# Side chains at a nanobody interface with a HicB antitoxin

The target was a bacterial type II toxin-antitoxin system HicB family antitoxin.

Target sequence: MDFYTTVLRKSGDYWVALCLENGLVGQGDTKDEAIRKLKEAIESFEEELEKDSDVYSAPISIKELHEFLTVEGKEPISEEYELRAVHA

Starting nanobody, numbered sequentially along the chain: DVQLVESGGGLVQAGGSLRLSCAASGFNFEDLIDYWGRQAPGKGREWVSFIDVEIGTAAYASSVKGRFTISRDNAKNTLYLQMNNLKPEDTALYYCAKLSVEGGTLRASWGQGTQVTVSS

All structures and effects on binding described here were computed, so they are plausible estimates rather than measurements.

## The CDR loops and target I62

The first variant carried L32V/T105Q. In the starting nanobody, L32 of CDR1 rested against target I62, while T105 of CDR3 had no steady partner. The pair was predicted to strengthen binding greatly, and this variant became the parent sequence, the base for further swaps. V32 kept the contact with target I62, and Q105 reached target P59. A more compact residue at 32 or a longer one at 105 could have explained the gain, but the two were not separated.

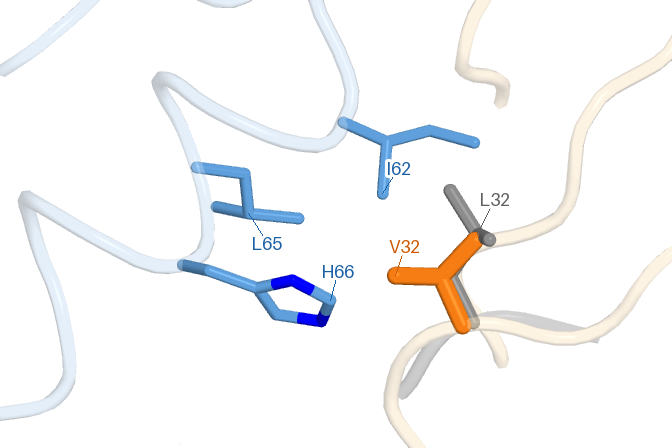
L32V near target I62, L65 and H66, with the old side chain in gray, the new one in orange and target residues in blue. Only one of the repeated predictions is pictured each time, with dashes for its possible hydrogen bonds; a bond that most other predictions lack is treated as absent in the text.

V32L/I55D changed the valine on target I62 and a CDR2 isoleucine that lay against target G73. It was expected to reduce affinity sharply and was set aside. The nanobody could no longer be placed reliably on the target. Either the extra bulk at 32 or a carboxylate close to the target backbone may have been responsible.

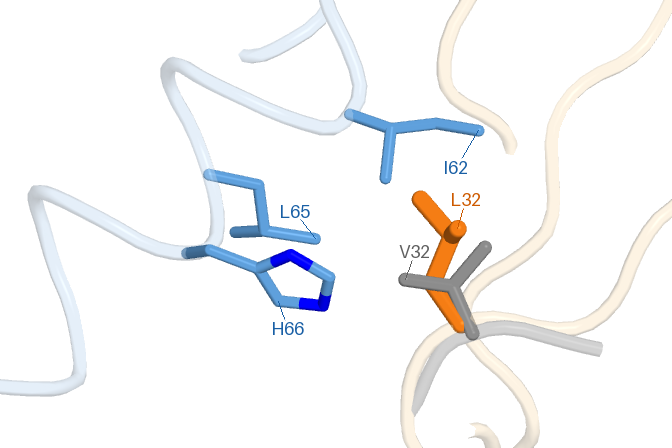
V32L, overlaid on the parent's pose, with target I62, L65 and H66.

## Along the target's strands

In Q105T/A108L, both swaps fell in CDR3, where Q105 had touched target P59 and A108 had touched the target strand at T5. The result was computed to be highly unfavorable, so the parent sequence stayed. No dependable model of the complex emerged. Threonine may have lost the reach of glutamine, or leucine may have overfilled a space suited to a methyl group.

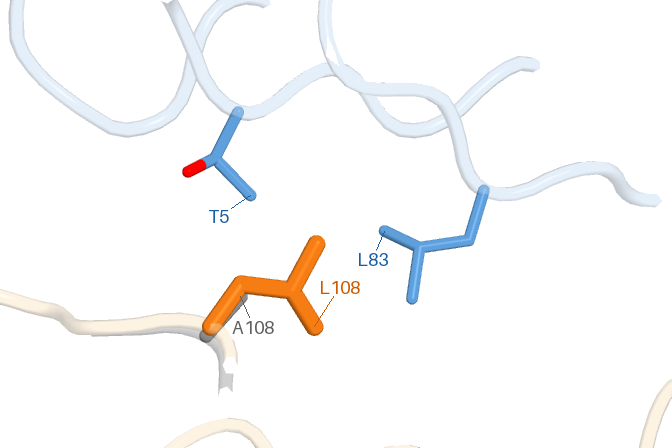
A108L beside target T5 and L83.

F50I/I55R altered two CDR2 residues: F50, whose ring met target L69 and Y81, and I55, next to target G73. The combination was expected to hurt considerably and was not kept. With the binding geometry uncertain, loss of the broad aromatic surface and introduction of a long, charged side chain both remained possible causes.

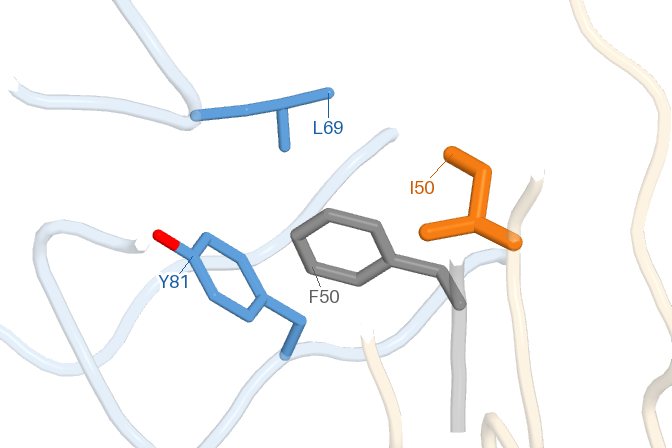
F50I with target L69 and Y81.

Y35N/Q105L replaced the glutamine on target P59 and a CDR1 tyrosine that lay against target E82 and L83, hydrogen bonding to the latter's backbone. Binding was predicted to weaken greatly, and the parent sequence was retained. The model gave no clear bound arrangement. Asparagine can form hydrogen bonds but was probably too short to stand in for tyrosine, although Q105L may also have contributed.

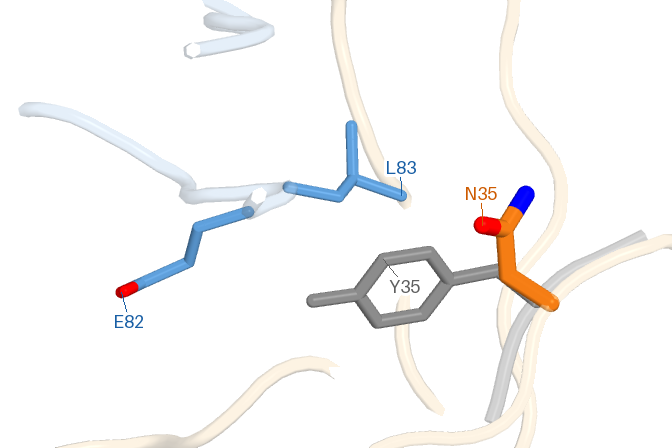
Y35N, superimposed on the parent's pose, with target E82 and L83.

The single swap L99W changed a CDR3 leucine that sat among target L20, L65 and L83. It was expected to reduce affinity severely, so leucine stayed. No trustworthy placement was found for this variant. Tryptophan is largely nonpolar, like this cluster of leucines, so the size and rigidity of its rings were the likelier problem.

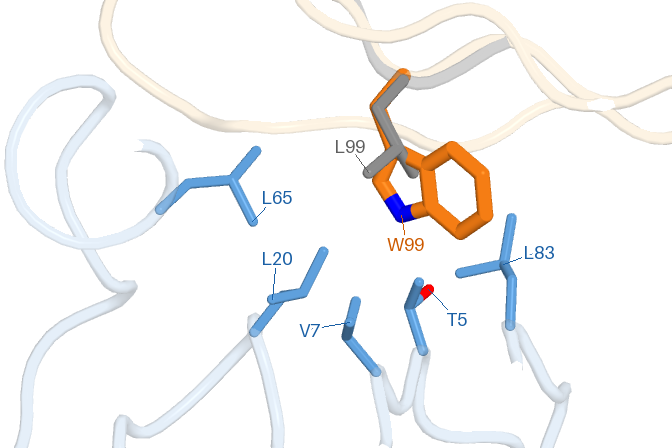
L99W, overlaid on the parent's pose, among target T5, V7, L20, L65 and L83.

## Around the target's helix

F50M/V101I exchanged the ring on target L69 and Y81 and enlarged the CDR3 valine on target I62. Together the swaps were computed to be very unfavorable and were dropped. The contacts could not be read with confidence. Flexible methionine may have been a poor substitute for a flat ring, or the added carbon at 101 may have crowded the helix.

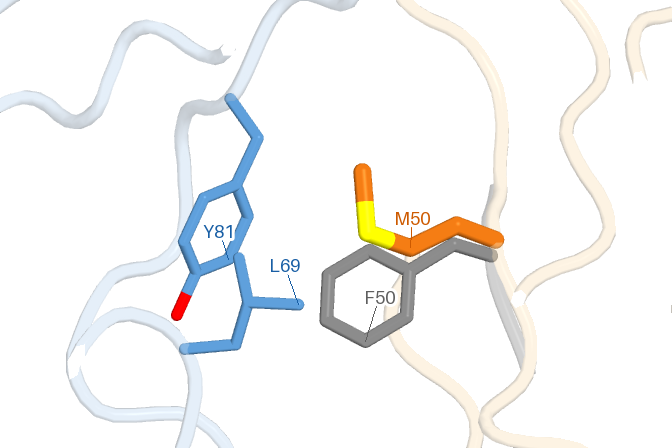
F50M next to target L69 and Y81.

D52L replaced a CDR2 aspartate that both touched target H66 and formed a hydrogen bond with it. This swap was expected to enhance affinity and entered the parent sequence. L52 lay against target H66 without the hydrogen bond, suggesting that a nonpolar surface served better here than a charge, which is costly to shield from water.

Contacts also shifted elsewhere. Binder I33 moved from target L69 to L65, binder L106 met target L20, and binder R45 gained a backbone hydrogen bond to target K31. Binder T57 lost its hydrogen bond to the backbone of target K74 and its contact with target E75. The predicted benefit may therefore not have been purely local.

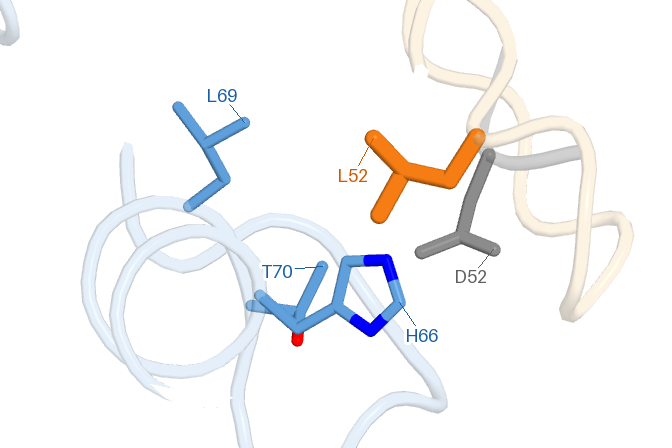
D52L beside target H66, L69 and T70.

## The leucine cluster and its surroundings

Y35R/L99F changed the tyrosine on target E82 and L83 along with L99, which in this parent touched target L20. The variant was predicted to weaken binding markedly and was discarded. It had no well-defined position on the target. Arginine may have failed to reproduce the tyrosine's fit against the strand, and phenylalanine may have been the wrong shape for the leucine's space.

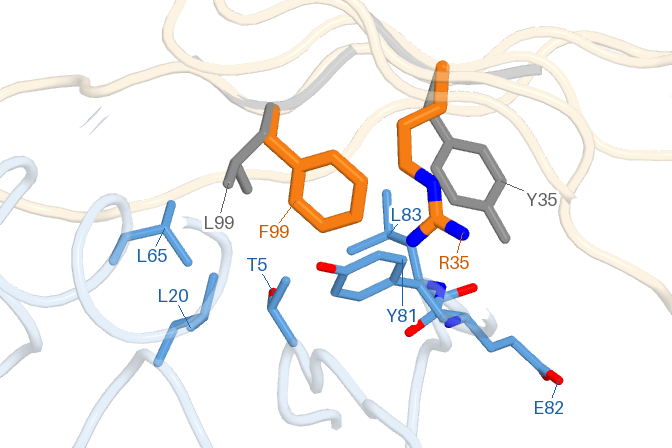
Y35R/L99F, placed on the parent's pose, with target T5, L20, L65, Y81, E82 and L83.

Two alanines were replaced in A59S/A108R: A59 of CDR2 had rested on target P76, and A108 had only grazed target T5. The swaps were expected to hurt substantially, and both alanines were kept. No reliable complex was obtained. A light contact need not mean spare room, so arginine may not have fitted at 108, though a hydroxyl against the target proline could also have been costly.

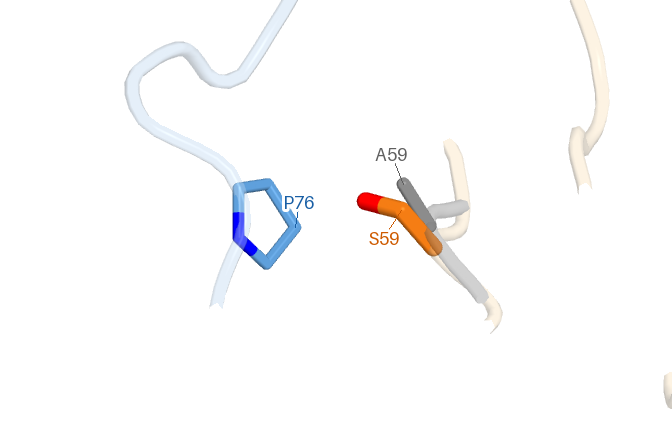
A59S, overlaid on the parent's pose, beside target P76.

L99H put an imidazole ring in place of the leucine against target L20. It was computed to be strongly unfavorable, leaving the parent sequence unchanged. The mode of binding was unresolved. Histidine is much smaller than tryptophan, so bulk alone seemed insufficient to explain both results, and the site probably preferred leucine's aliphatic shape and lack of polarity.

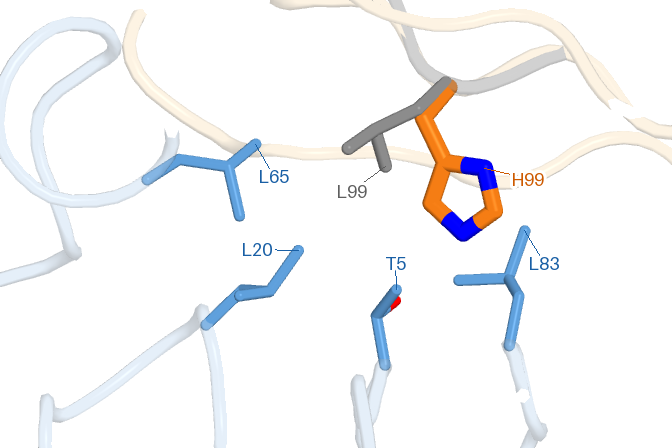
L99H, superimposed on the parent's pose, with target T5, L20, L65 and L83.

## The helix face from target I62 to L69

E30S/V32L changed two CDR1 residues near target I62, which E30 had brushed and V32 had contacted more fully. A large reduction in affinity was expected, and the variant was not carried forward. S30 had no steady partner, while L32 touched target I62 and L65. Binder L52 shifted from target H66 to L69, and binder Q105 lost target P59. Leucine may have nudged the nanobody out of its preferred position. That fitted the earlier variants at 32, although each included a second swap.

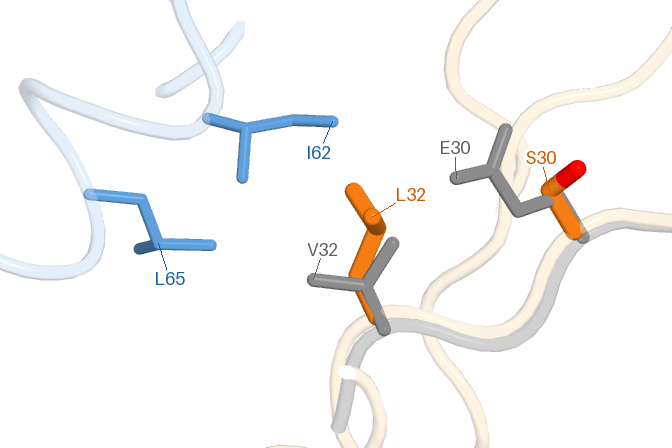
E30S/V32L near target I62 and L65.

I33L/L106I exchanged two side chains for their isomers, with I33 of CDR1 having touched target L65 and L106 of CDR3 target L20. The pair was predicted to strengthen binding and joined the parent sequence. L33 only skimmed target L69, and I106 lay against target I62. Binder T57 regained target E75 and framework W110 picked up target A85, while the hydrogen bond from binder R45 to target K31 disappeared. Altered branching may have let the surfaces settle together better, but neither swap could be credited alone.

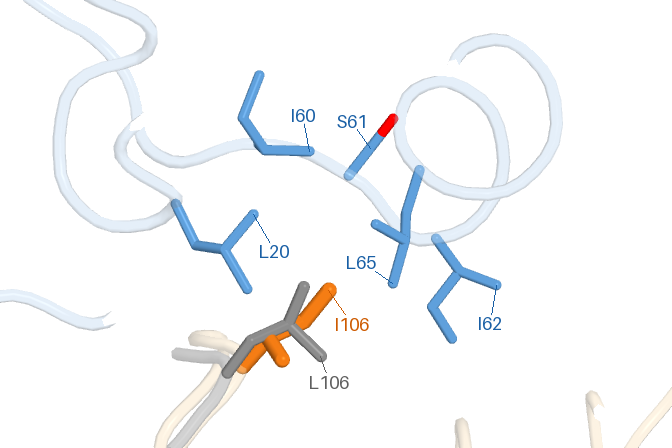
L106I with target L20, I60, S61, I62 and L65.

## CDR2 and its neighbors

L52D/I55E placed acids at two positions that both touched target H66, with I55 also meeting target G73. This was expected to reduce affinity, so the nonpolar residues remained. D52 restored the hydrogen bond to target H66, E55 retained only target G73, and binder E54 came against the histidine. The bond apparently did not repay the loss of nonpolar contact or the clustering of negative charges in one loop.

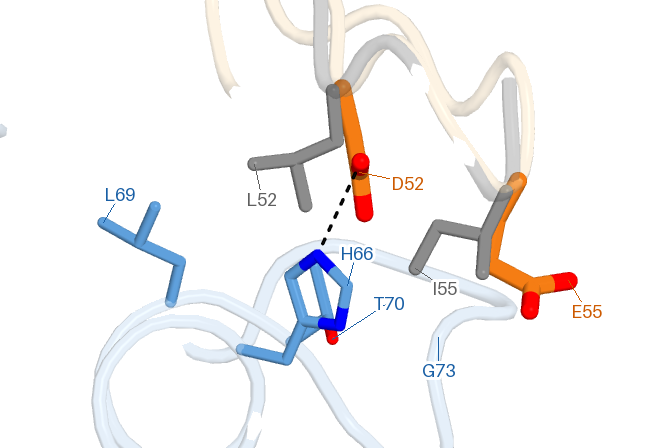
L52D/I55E with target H66, L69, T70 and G73.

F50W/I55T enlarged the ring on target L69 and Y81 and shortened the residue on target H66 and G73. Binding was predicted to be essentially unchanged, and the parent sequence was kept. W50 held both of phenylalanine's contacts and added target P76, whereas T55 scarcely reached target G73. Binder W47 gained target E79, and binder E54 gained target H66. A gain at 50 may have offset a loss at 55, or both swaps may have been nearly neutral.

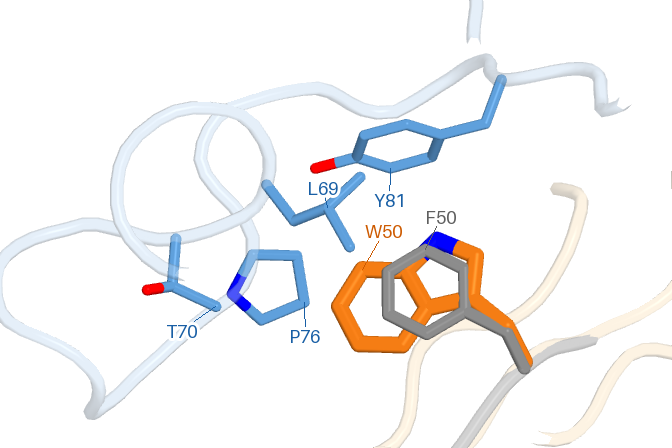
F50W among target L69, T70, P76 and Y81.

F50W/L99K combined the same swap beside target L69 and Y81 with a change to the leucine on target L20 and L83. The variant was computed to be far less favorable and was rejected. No convincing bound structure resulted. Because W50 had been tolerated alongside T55, the likelier cause was lysine's charge among the target leucines.

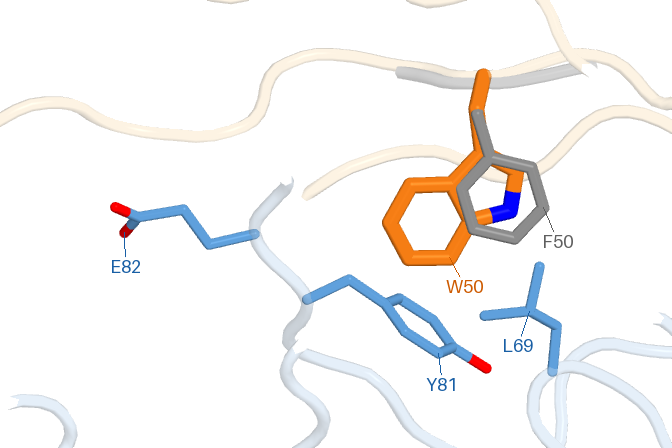
F50W, overlaid on the parent's pose, with target L69, Y81 and E82.

Y35N/E54F replaced the tyrosine on target E82 and L83 and a CDR2 glutamate that lightly touched target I62 and H66. It was expected to hurt greatly and was not adopted. Its placement was too uncertain to reveal new contacts. Losing the tyrosine's ring and hydrogen bond was a plausible cause, shared by every variant at 35, although that position was never changed alone.

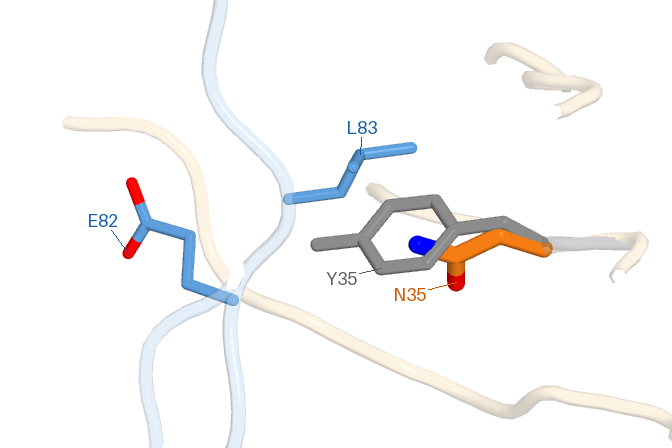
Y35N, laid over the parent's pose, beside target E82 and L83.

## The interface as a whole

The best design overall carried L32V/I33L/D52L/T105Q/L106I and was predicted to bind far more strongly than the starting nanobody, with a confidently modelled interface.

Final sequence: DVQLVESGGGLVQAGGSLRLSCAASGFNFEDVLDYWGRQAPGKGREWVSFILVEIGTAAYASSVKGRFTISRDNAKNTLYLQMNNLKPEDTALYYCAKLSVEGGQIRASWGQGTQVTVSS

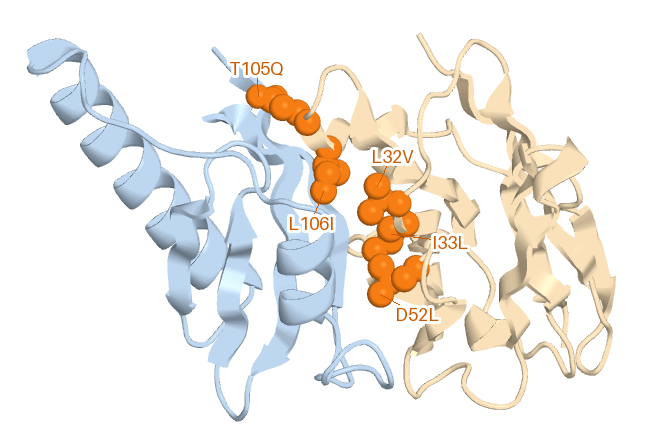
The final complex, with the target in pale blue, the binder in pale orange and side chains that differ from the start as orange spheres.

The predictions favored a largely nonpolar, closely fitted surface against the target helix. Binder V32, V101 and I106 gathered around target I62, while binder L52 and I55 covered target H66. Single swaps gave the clearest evidence, favoring leucine over aspartate at 52, and over tryptophan or histidine at 99, which faced target L20 and L83.

Along the target strand from Y81 to A85, the favored design used aromatic residues: Y35 with its hydrogen bond to the target backbone, F50, and framework W47 and W110. The two tryptophans were never varied, nor was binder T57, which hydrogen bonded to the backbone of target G73. Paired swaps suggested, less firmly, keeping valine at 32, tyrosine at 35, an aromatic ring at 50, alanines at 59 and 108, and glutamine at 105 beside target P59.

The predictions argued against rings or charge at 99 and an acid at 52, and more tentatively against charge at 55 and added bulk at 32 or 108. Shape and nonpolar fit appeared to matter more than simply adding a contact or a hydrogen bond.